# Mutating a nanobody against a Curtobacterium lipoprotein

The target is an LppP/LprE family lipoprotein from an unclassified Curtobacterium, or possibly one domain of it.

Target sequence: MPAPSGLPEARWDASHATTTIFDPCAALSSVVVPIEGATASSPYAILLFHDGRYLGTATKEQYGFFPQTSRTSDATIAVTYTYPRAGETDAAASGRSEATFTWDASAGRVVMRGDVPPQG

Starting nanobody, numbered sequentially: QVQLQESGGGLVQPGGSLRLSCSASGSISSAIALGWYRQALGKQRELVANIFPNGRESYIDSVKGRFTISRDNAKNMVYLQMNSLKPEDTAVYFCNAIGLSLSKSEPAEEYWGQGTQVTVSS

Modelled complex:
Amino acid sequence: MPAPSGLPEARWDASHATTTIFDPCAALSSVVVPIEGATASSPYAILLFHDGRYLGTATKEQYGFFPQTSRTSDATIAVTYTYPRAGETDAAASGRSEATFTWDASAGRVVMRGDVPPQG
Amino acid sequence: QVQLQESGGGLVQPGGSLRLSCSASGSISSAIALGWYRQALGKQRELVANIFPNGRESYIDSVKGRFTISRDNAKNMVYLQMNSLKPEDTAVYFCNAIGLSLSKSEPAEEYWGQGTQVTVSS
Repeated sequence: MPAPSGLPEARWDASHATTTIFDPCAALSSVVVPIEGATASSPYAILLFHDGRYLGTATKEQYGFFPQTSRTSDATIAVTYTYPRAGETDAAASGRSEATFTWDASAGRVVMRGDVPPQG
Repeated sequence: QVQLQESGGGLVQPGGSLRLSCSASGSISSAIALGWYRQALGKQRELVANIFPNGRESYIDSVKGRFTISRDNAKNMVYLQMNSLKPEDTAVYFCNAIGLSLSKSEPAEEYWGQGTQVTVSS
């Protein structure tokens, strides 16, 4: 019997989560979680919260490089992603994608605007 | 796969105190967030307090200065100390944990206890 096909074990590192813009009273908040032993290109998860209640990840795919997050309003968080352009090393990565995530109270869900990193 | 069990609820007079406990069936040291929520009759469940792995605590305005969340990772316990209780604090209180997953598409999962009733009599 062949061994089960599996991805290398990746453990999310809660102890190094970035919680600086979490506000339990805000319409939208985020927490950024790295992988244990992360390198620059290791994926980061952006967890979203509405009134303190966990909603899920900001995006279906988790992207490499630490995403810069900032609160622009009670309901909106801006994210700047970094990615290597063609021919760049991880250390020299200069690509940037800008997105916003907004709690849409009438729809009862988060709406994304802008771009995520291009498919690598 | 974490199971949560609350205890410590009961009937208390206004101005009184209660300490809620939440026992976890597994390690909580890796949880993204641990929290207490409450649901009053006829109302939606609301966050009361969260505690993060770095020790940062967050509270809703109506309980600041009166309630304190804490954790004991060695015992897999989460606590809510509730002082200066008011009739408005009457609710079922739920323990909540956001645990990590190994799945790339769902890095976290949410777990809930069954709840414990707190009644503050007028």

All structures here are computed rather than measured, so read every effect on binding as a prediction.

## Step 1: serine 58 to tyrosine, isoleucine 98 to phenylalanine

The nanobody's Ser58, in CDR2, rests on target Phe22 and Pro24, while its Ile98, in CDR3, meets target Phe49 and Tyr54. The pair comes out behind the starting design in the prediction. No reliable placement emerges; perhaps one or both rings lack room.

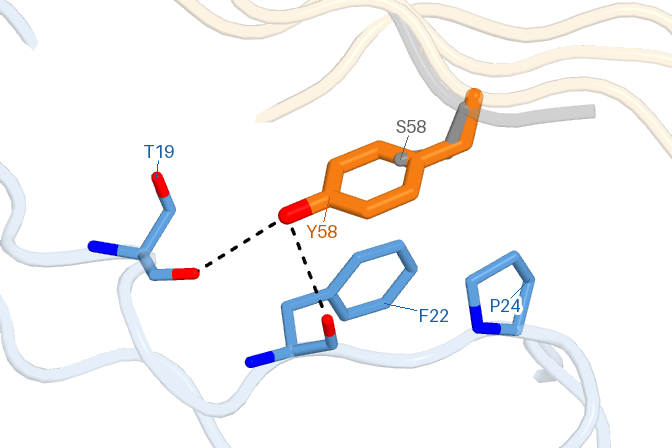
Serine 58 to tyrosine near target Phe22 and Pro24, with the old side chain gray, the new orange and the target blue. Each close-up shows one of several predicted models, with close polar atoms joined by dashes; a bond that most other predictions lack is treated as absent in the text.

## Step 2: isoleucine 32 to leucine

Ile32, in CDR1, lies against target Ala14, Val33 and Leu47. Predicted binding is greatly improved, making this the best design so far. Leucine keeps the contacts with Ala14 and Val33, which alone cannot explain the gain. Branching farther from the backbone may suit this hydrophobic patch.

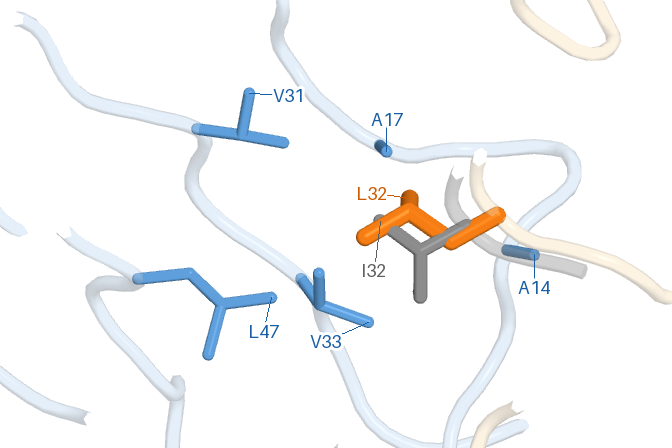
Isoleucine 32 to leucine beside target Ala14, Val33 and Leu47.

## Step 3: lysine 104 to tyrosine, proline 107 to leucine

In CDR3, Lys104 has no stable partner, while Pro107 nestles against target Trp12, Ala45 and Thr57. The calculation strongly disfavors the pair. Tyr104 grazes target Pro2 and Leu107 meets target Met1, probably poor substitutes for the proline's packing.

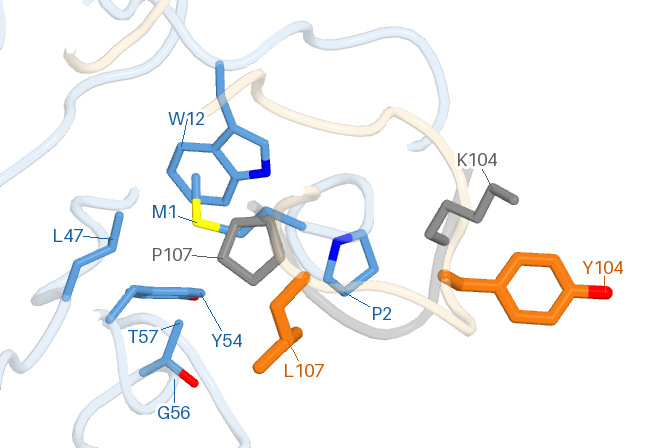
Lysine 104 to tyrosine and proline 107 to leucine, with target Met1, Pro2 and Trp12.

## Step 4: leucine 32 to tryptophan

The nanobody's Leu32 contacts target Ala14 and Val33. Tryptophan comes out far behind in the prediction, so leucine stays. The variant has no dependable pose, suggesting that the indole is too bulky here.

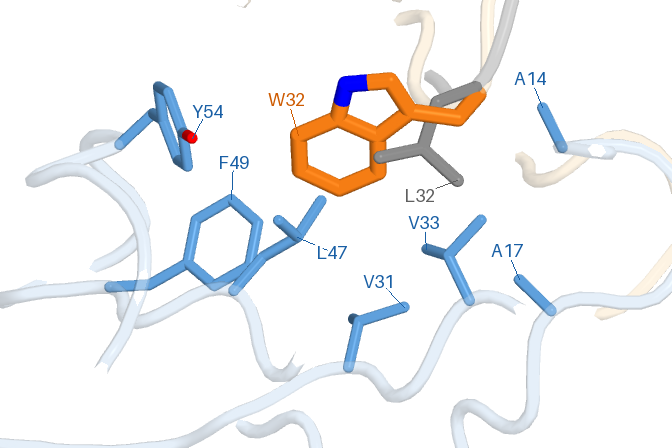
Leucine 32 to tryptophan among target Ala14, Val33 and Phe49.

## Step 5: asparagine 54 to glycine, leucine 102 to tyrosine

Asn54 in CDR2 brushes target Thr19, and Leu102 in CDR3 leans on target Arg11. Predicted binding is reduced. Tyr102 adds target Asp13, but Gly54 has no lasting contact, and nanobody Asn50 and Ile60 leave target Phe22 and Cys25. Glycine's flexibility may loosen CDR2, though either mutation could be responsible.

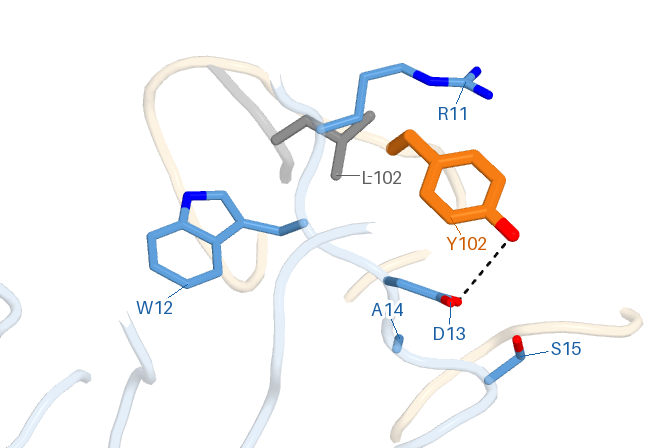
Leucine 102 to tyrosine near target Arg11 and Asp13, with the old binder laid onto the new pose.

## Step 6: asparagine 50 to aspartate, proline 53 to phenylalanine

Within CDR2, Asn50 touches target Phe22, and Pro53 touches target Ala14 and Ser15. The modelled interface deteriorates sharply. The nanobody sits differently, with Asp50 skimming target Gly52 and Phe53 on target Thr19 and Phe22. The added charge or bulk may be incompatible with the earlier arrangement.

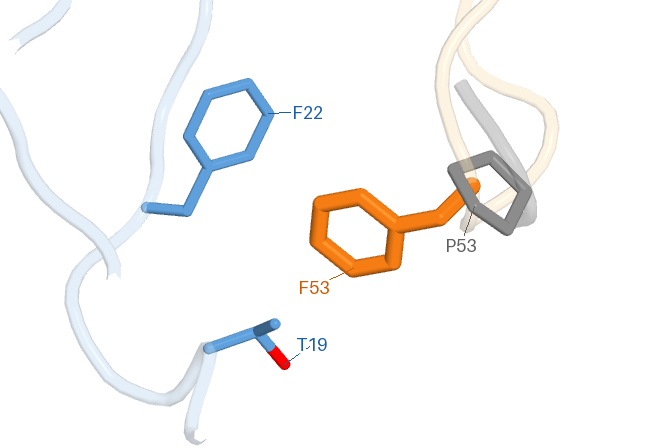
Proline 53 to phenylalanine near target Thr19 and Phe22, with the old binder laid onto the new pose.

## Step 7: serine 101 to tryptophan, proline 107 to methionine

In CDR3, Ser101 just reaches target Trp12, and Pro107 fits against target Trp12, Ala45 and Thr57. This pair is heavily disfavored by the calculation. No trustworthy complex results, so crowding by tryptophan and loss of proline's rigidity remain only possible causes.

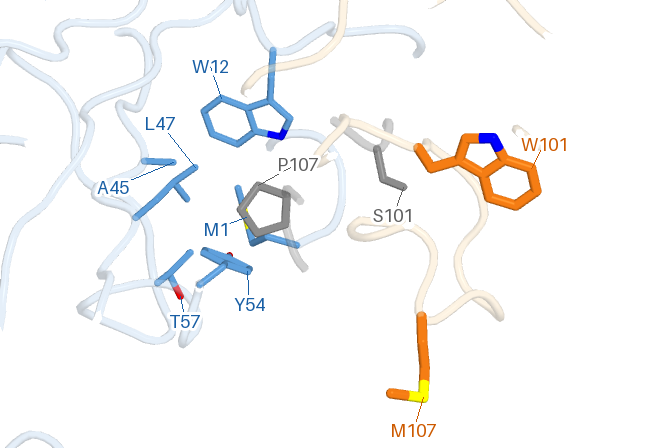
Serine 101 to tryptophan and proline 107 to methionine, laid onto the earlier pose near target Trp12 and Thr57.

## Step 8: serine 101 to leucine, leucine 102 to arginine

Nanobody Ser101 grazes target Trp12, while neighboring Leu102 rests on target Arg11. The modelled interface improves, and both mutations are kept. Leu101 lightly touches target Ala10 and Trp12. Arg102 lies along target Glu9 and Arg11 and makes a backbone-to-backbone hydrogen bond with Ala10. These contacts may outweigh repulsion between the arginines, but neither mutation is tested alone.

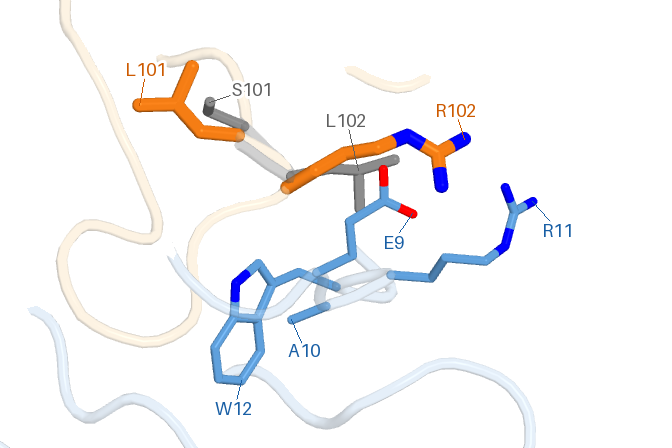
Serine 101 to leucine and leucine 102 to arginine along target Glu9 to Trp12.

## Step 9: arginine 56 to asparagine

Arg56, in CDR2, hydrogen-bonds to the backbone of target Thr19 and Phe22. Predicted binding is greatly reduced. Asn56 holds no steady contact, and nearby packing against target Phe22 and Cys25 is lost. Asparagine is probably too short to reach that backbone.

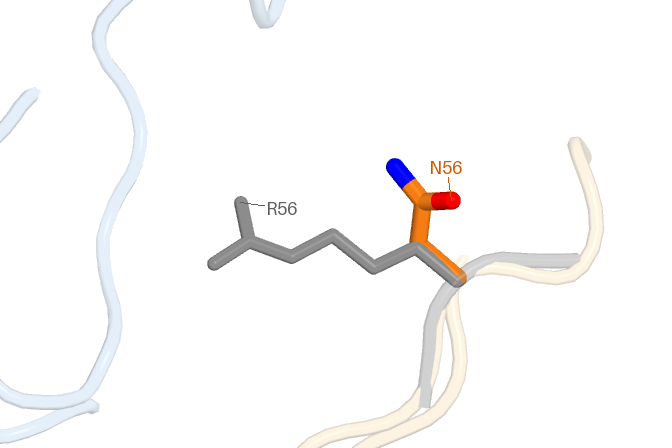
Arginine 56 to asparagine, with the old binder laid onto the new pose and no target residue close enough to draw.

## Step 10: leucine 101 to phenylalanine, serine 103 to leucine

In CDR3, Leu101 skims target Ala10 and Trp12, and Ser103's backbone hydrogen-bonds to that tryptophan. The calculation disfavors the pair. Phe101 only brushes Trp12, whereas Leu103 gains backbone bonds to target Ala3 and Ala10 and packing that extends to Pro4 and Ile35. However, nanobody Tyr37, Arg102 and Pro107 lose contacts, so local gains may come at the expense of the wider fit.

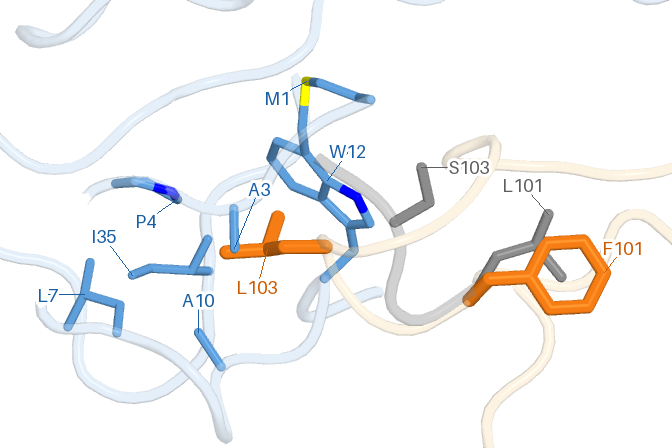
Leucine 101 to phenylalanine and serine 103 to leucine, with target Ala3, Ala10 and Trp12.

## Step 11: proline 53 to serine, serine 58 to asparagine

In CDR2, Pro53 meets target Ala14 and Ser15, and Ser58 meets target Phe22 and Pro24. The pair comes out ahead in the prediction and joins the best design so far. Ser53 keeps Ala14, and Asn58 keeps both partners. Nanobody Asn54 gains a hydrogen bond to target Thr19, although Arg56 loses its bond to target Phe22 and Leu32 leaves target Val31. Together, the mutations may let the loop settle differently.

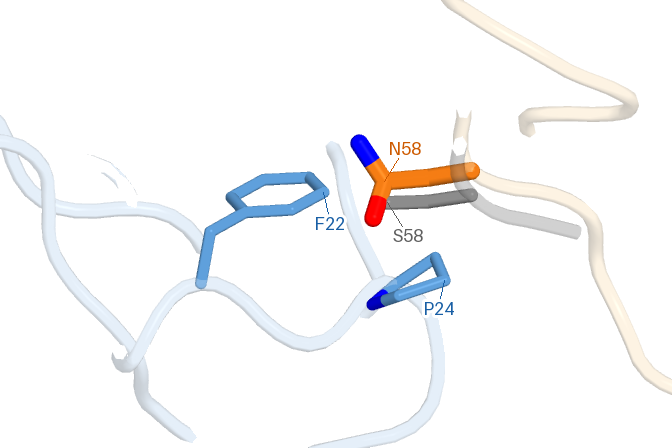
Serine 58 to asparagine against target Phe22 and Pro24.

## Step 12: leucine 100 to tyrosine, arginine 102 to proline

CDR3's Leu100 sits on target Trp12 and Ala14, while Arg102 bonds to target Ala10 through their backbones. The modelled interface deteriorates badly. Tyr100 contacts target Trp12 and Val33, Pro102 has no stable partner, and nanobody Ser103 loses its bond to Trp12. Proline restricts the backbone and lacks an amide hydrogen, a plausible cause, though tyrosine's bulk may contribute.

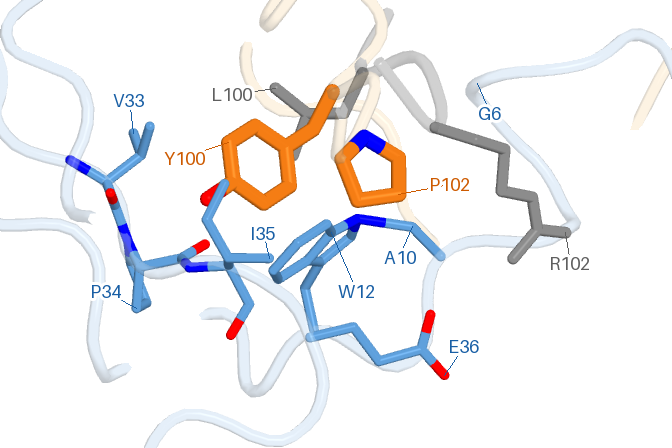
Leucine 100 to tyrosine and arginine 102 to proline near target Ala10, Trp12 and Val33.

## Step 13: alanine 31 to leucine, lysine 104 to proline

Ala31 in CDR1 grazes target Ala14. Nanobody Lys104 now rests on target Glu9 and bonds through its backbone to target Gln62. Predicted binding is essentially unchanged, and the pair is not kept. Leu31 still only grazes Ala14, and Pro104 brushes target Trp12 and Gln62. Both positions may matter little, unless their effects cancel.

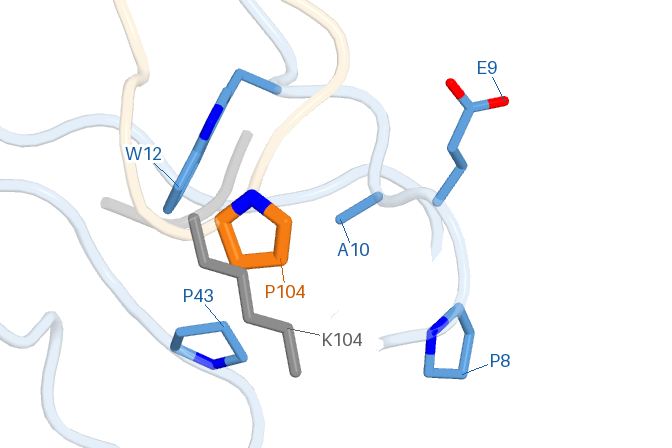
Lysine 104 to proline near target Glu9 and Trp12.

## Step 14: leucine 101 to tyrosine

Nanobody Leu101 makes only glancing contact with target Ala10 and Trp12. Tyrosine falls far behind in the prediction. The pose changes, with Tyr101 hydrogen-bonding to target Thr57 and lying against Thr59 and Lys60. An aromatic ring may not fit the earlier pose, consistent with steps 7 and 10.

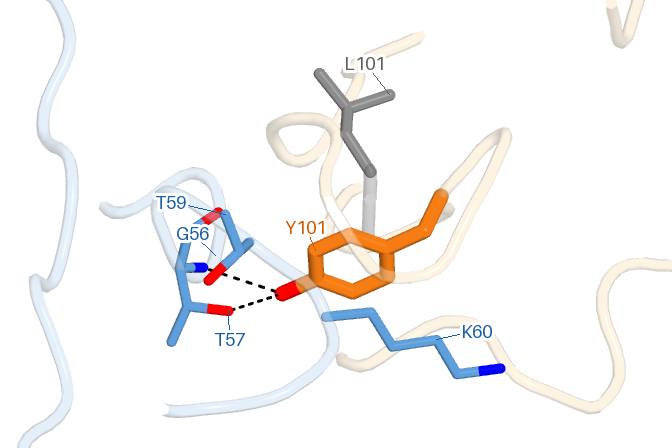
Leucine 101 to tyrosine near target Thr57 and Lys60, with the old binder laid onto the new pose.

## Step 15: alanine 108 to leucine

Ala108, in CDR3, abuts target Tyr54. The mutation is strongly disfavored by the calculation. Leu108 adds target Leu47 and nanobody Ser53 gains a bond to target Ser15, but CDR3 loses contacts with target Phe49 and Trp12. The larger side chain probably wedges the loop away.

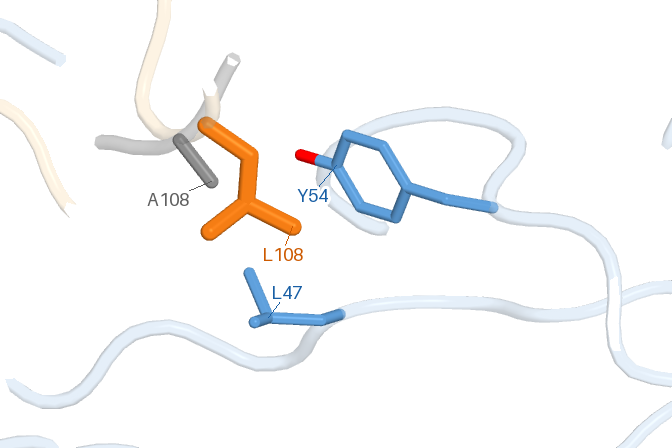
Alanine 108 to leucine beside target Leu47 and Tyr54.

## Step 16: asparagine 50 to glutamine

Nanobody Asn50 lies against target Phe22. With glutamine, predicted binding is sharply reduced. Gln50 touches the same ring, so the contacts do not explain the loss.

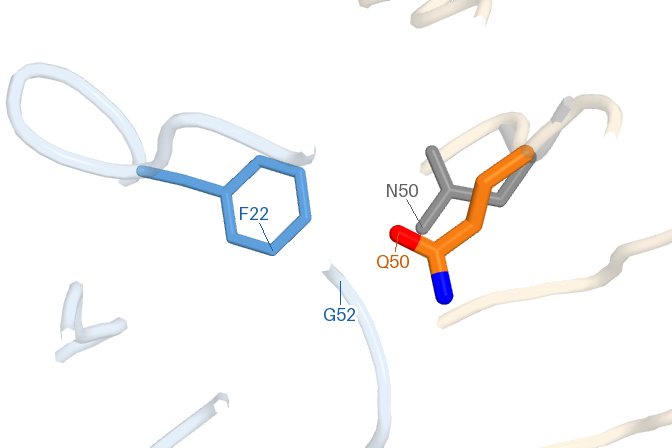
Asparagine 50 to glutamine near target Phe22 and Gly52.

## What this target wants from a binder

The best design overall comes from step 11 and carries Leu32, Ser53, Asn58, Leu101 and Arg102. It comes out far ahead of the start in the prediction, with a confidently modelled interface.

Final sequence: QVQLQESGGGLVQPGGSLRLSCSASGSISSALALGWYRQALGKQRELVANIFSNGRENYIDSVKGRFTISRDNAKNMVYLQMNSLKPEDTAVYFCNAIGLLRSKSEPAEEYWGQGTQVTVSS

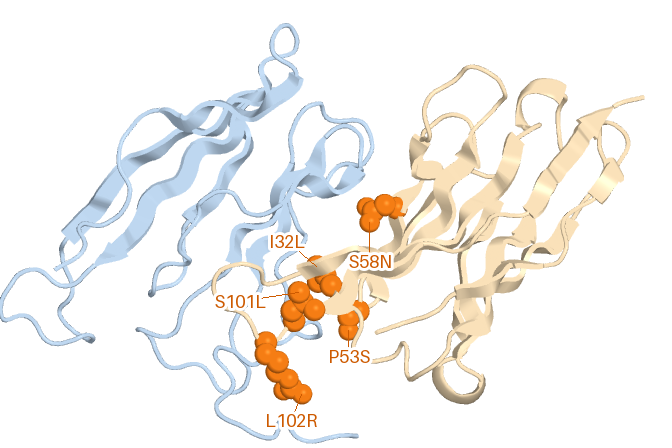
The final complex, with the target pale blue, the nanobody pale orange and mutated side chains as orange spheres.

The predictions favor leucine at nanobody position 32, against target Ala14 and Val33, the only gain traced to a single mutation. In CDR2, the favored design surrounds target Phe22 with Asn50, Phe52 and Asn58, keeps position 53 small, and hydrogen-bonds to target Thr19 through Asn54 and the long Arg56. Framework Tyr37 and Leu47 hold the target around Gly52.

In CDR3, the predictions favor keeping nonpolar Ile98, Leu100, Pro107 and a small Ala108 over the target's aromatic Trp12, Phe49 and Tyr54. They also favor Leu101 paired with Arg102, with backbone hydrogen bonds from positions 102 and 103 to target Ala10 and Trp12.

The calculations argue against tryptophan at nanobody position 32, aromatics at 101, lengthening 50 or 108, and shortening 56. Replacing Pro107 or placing proline at 102 also looks risky, though that evidence comes only from paired mutations.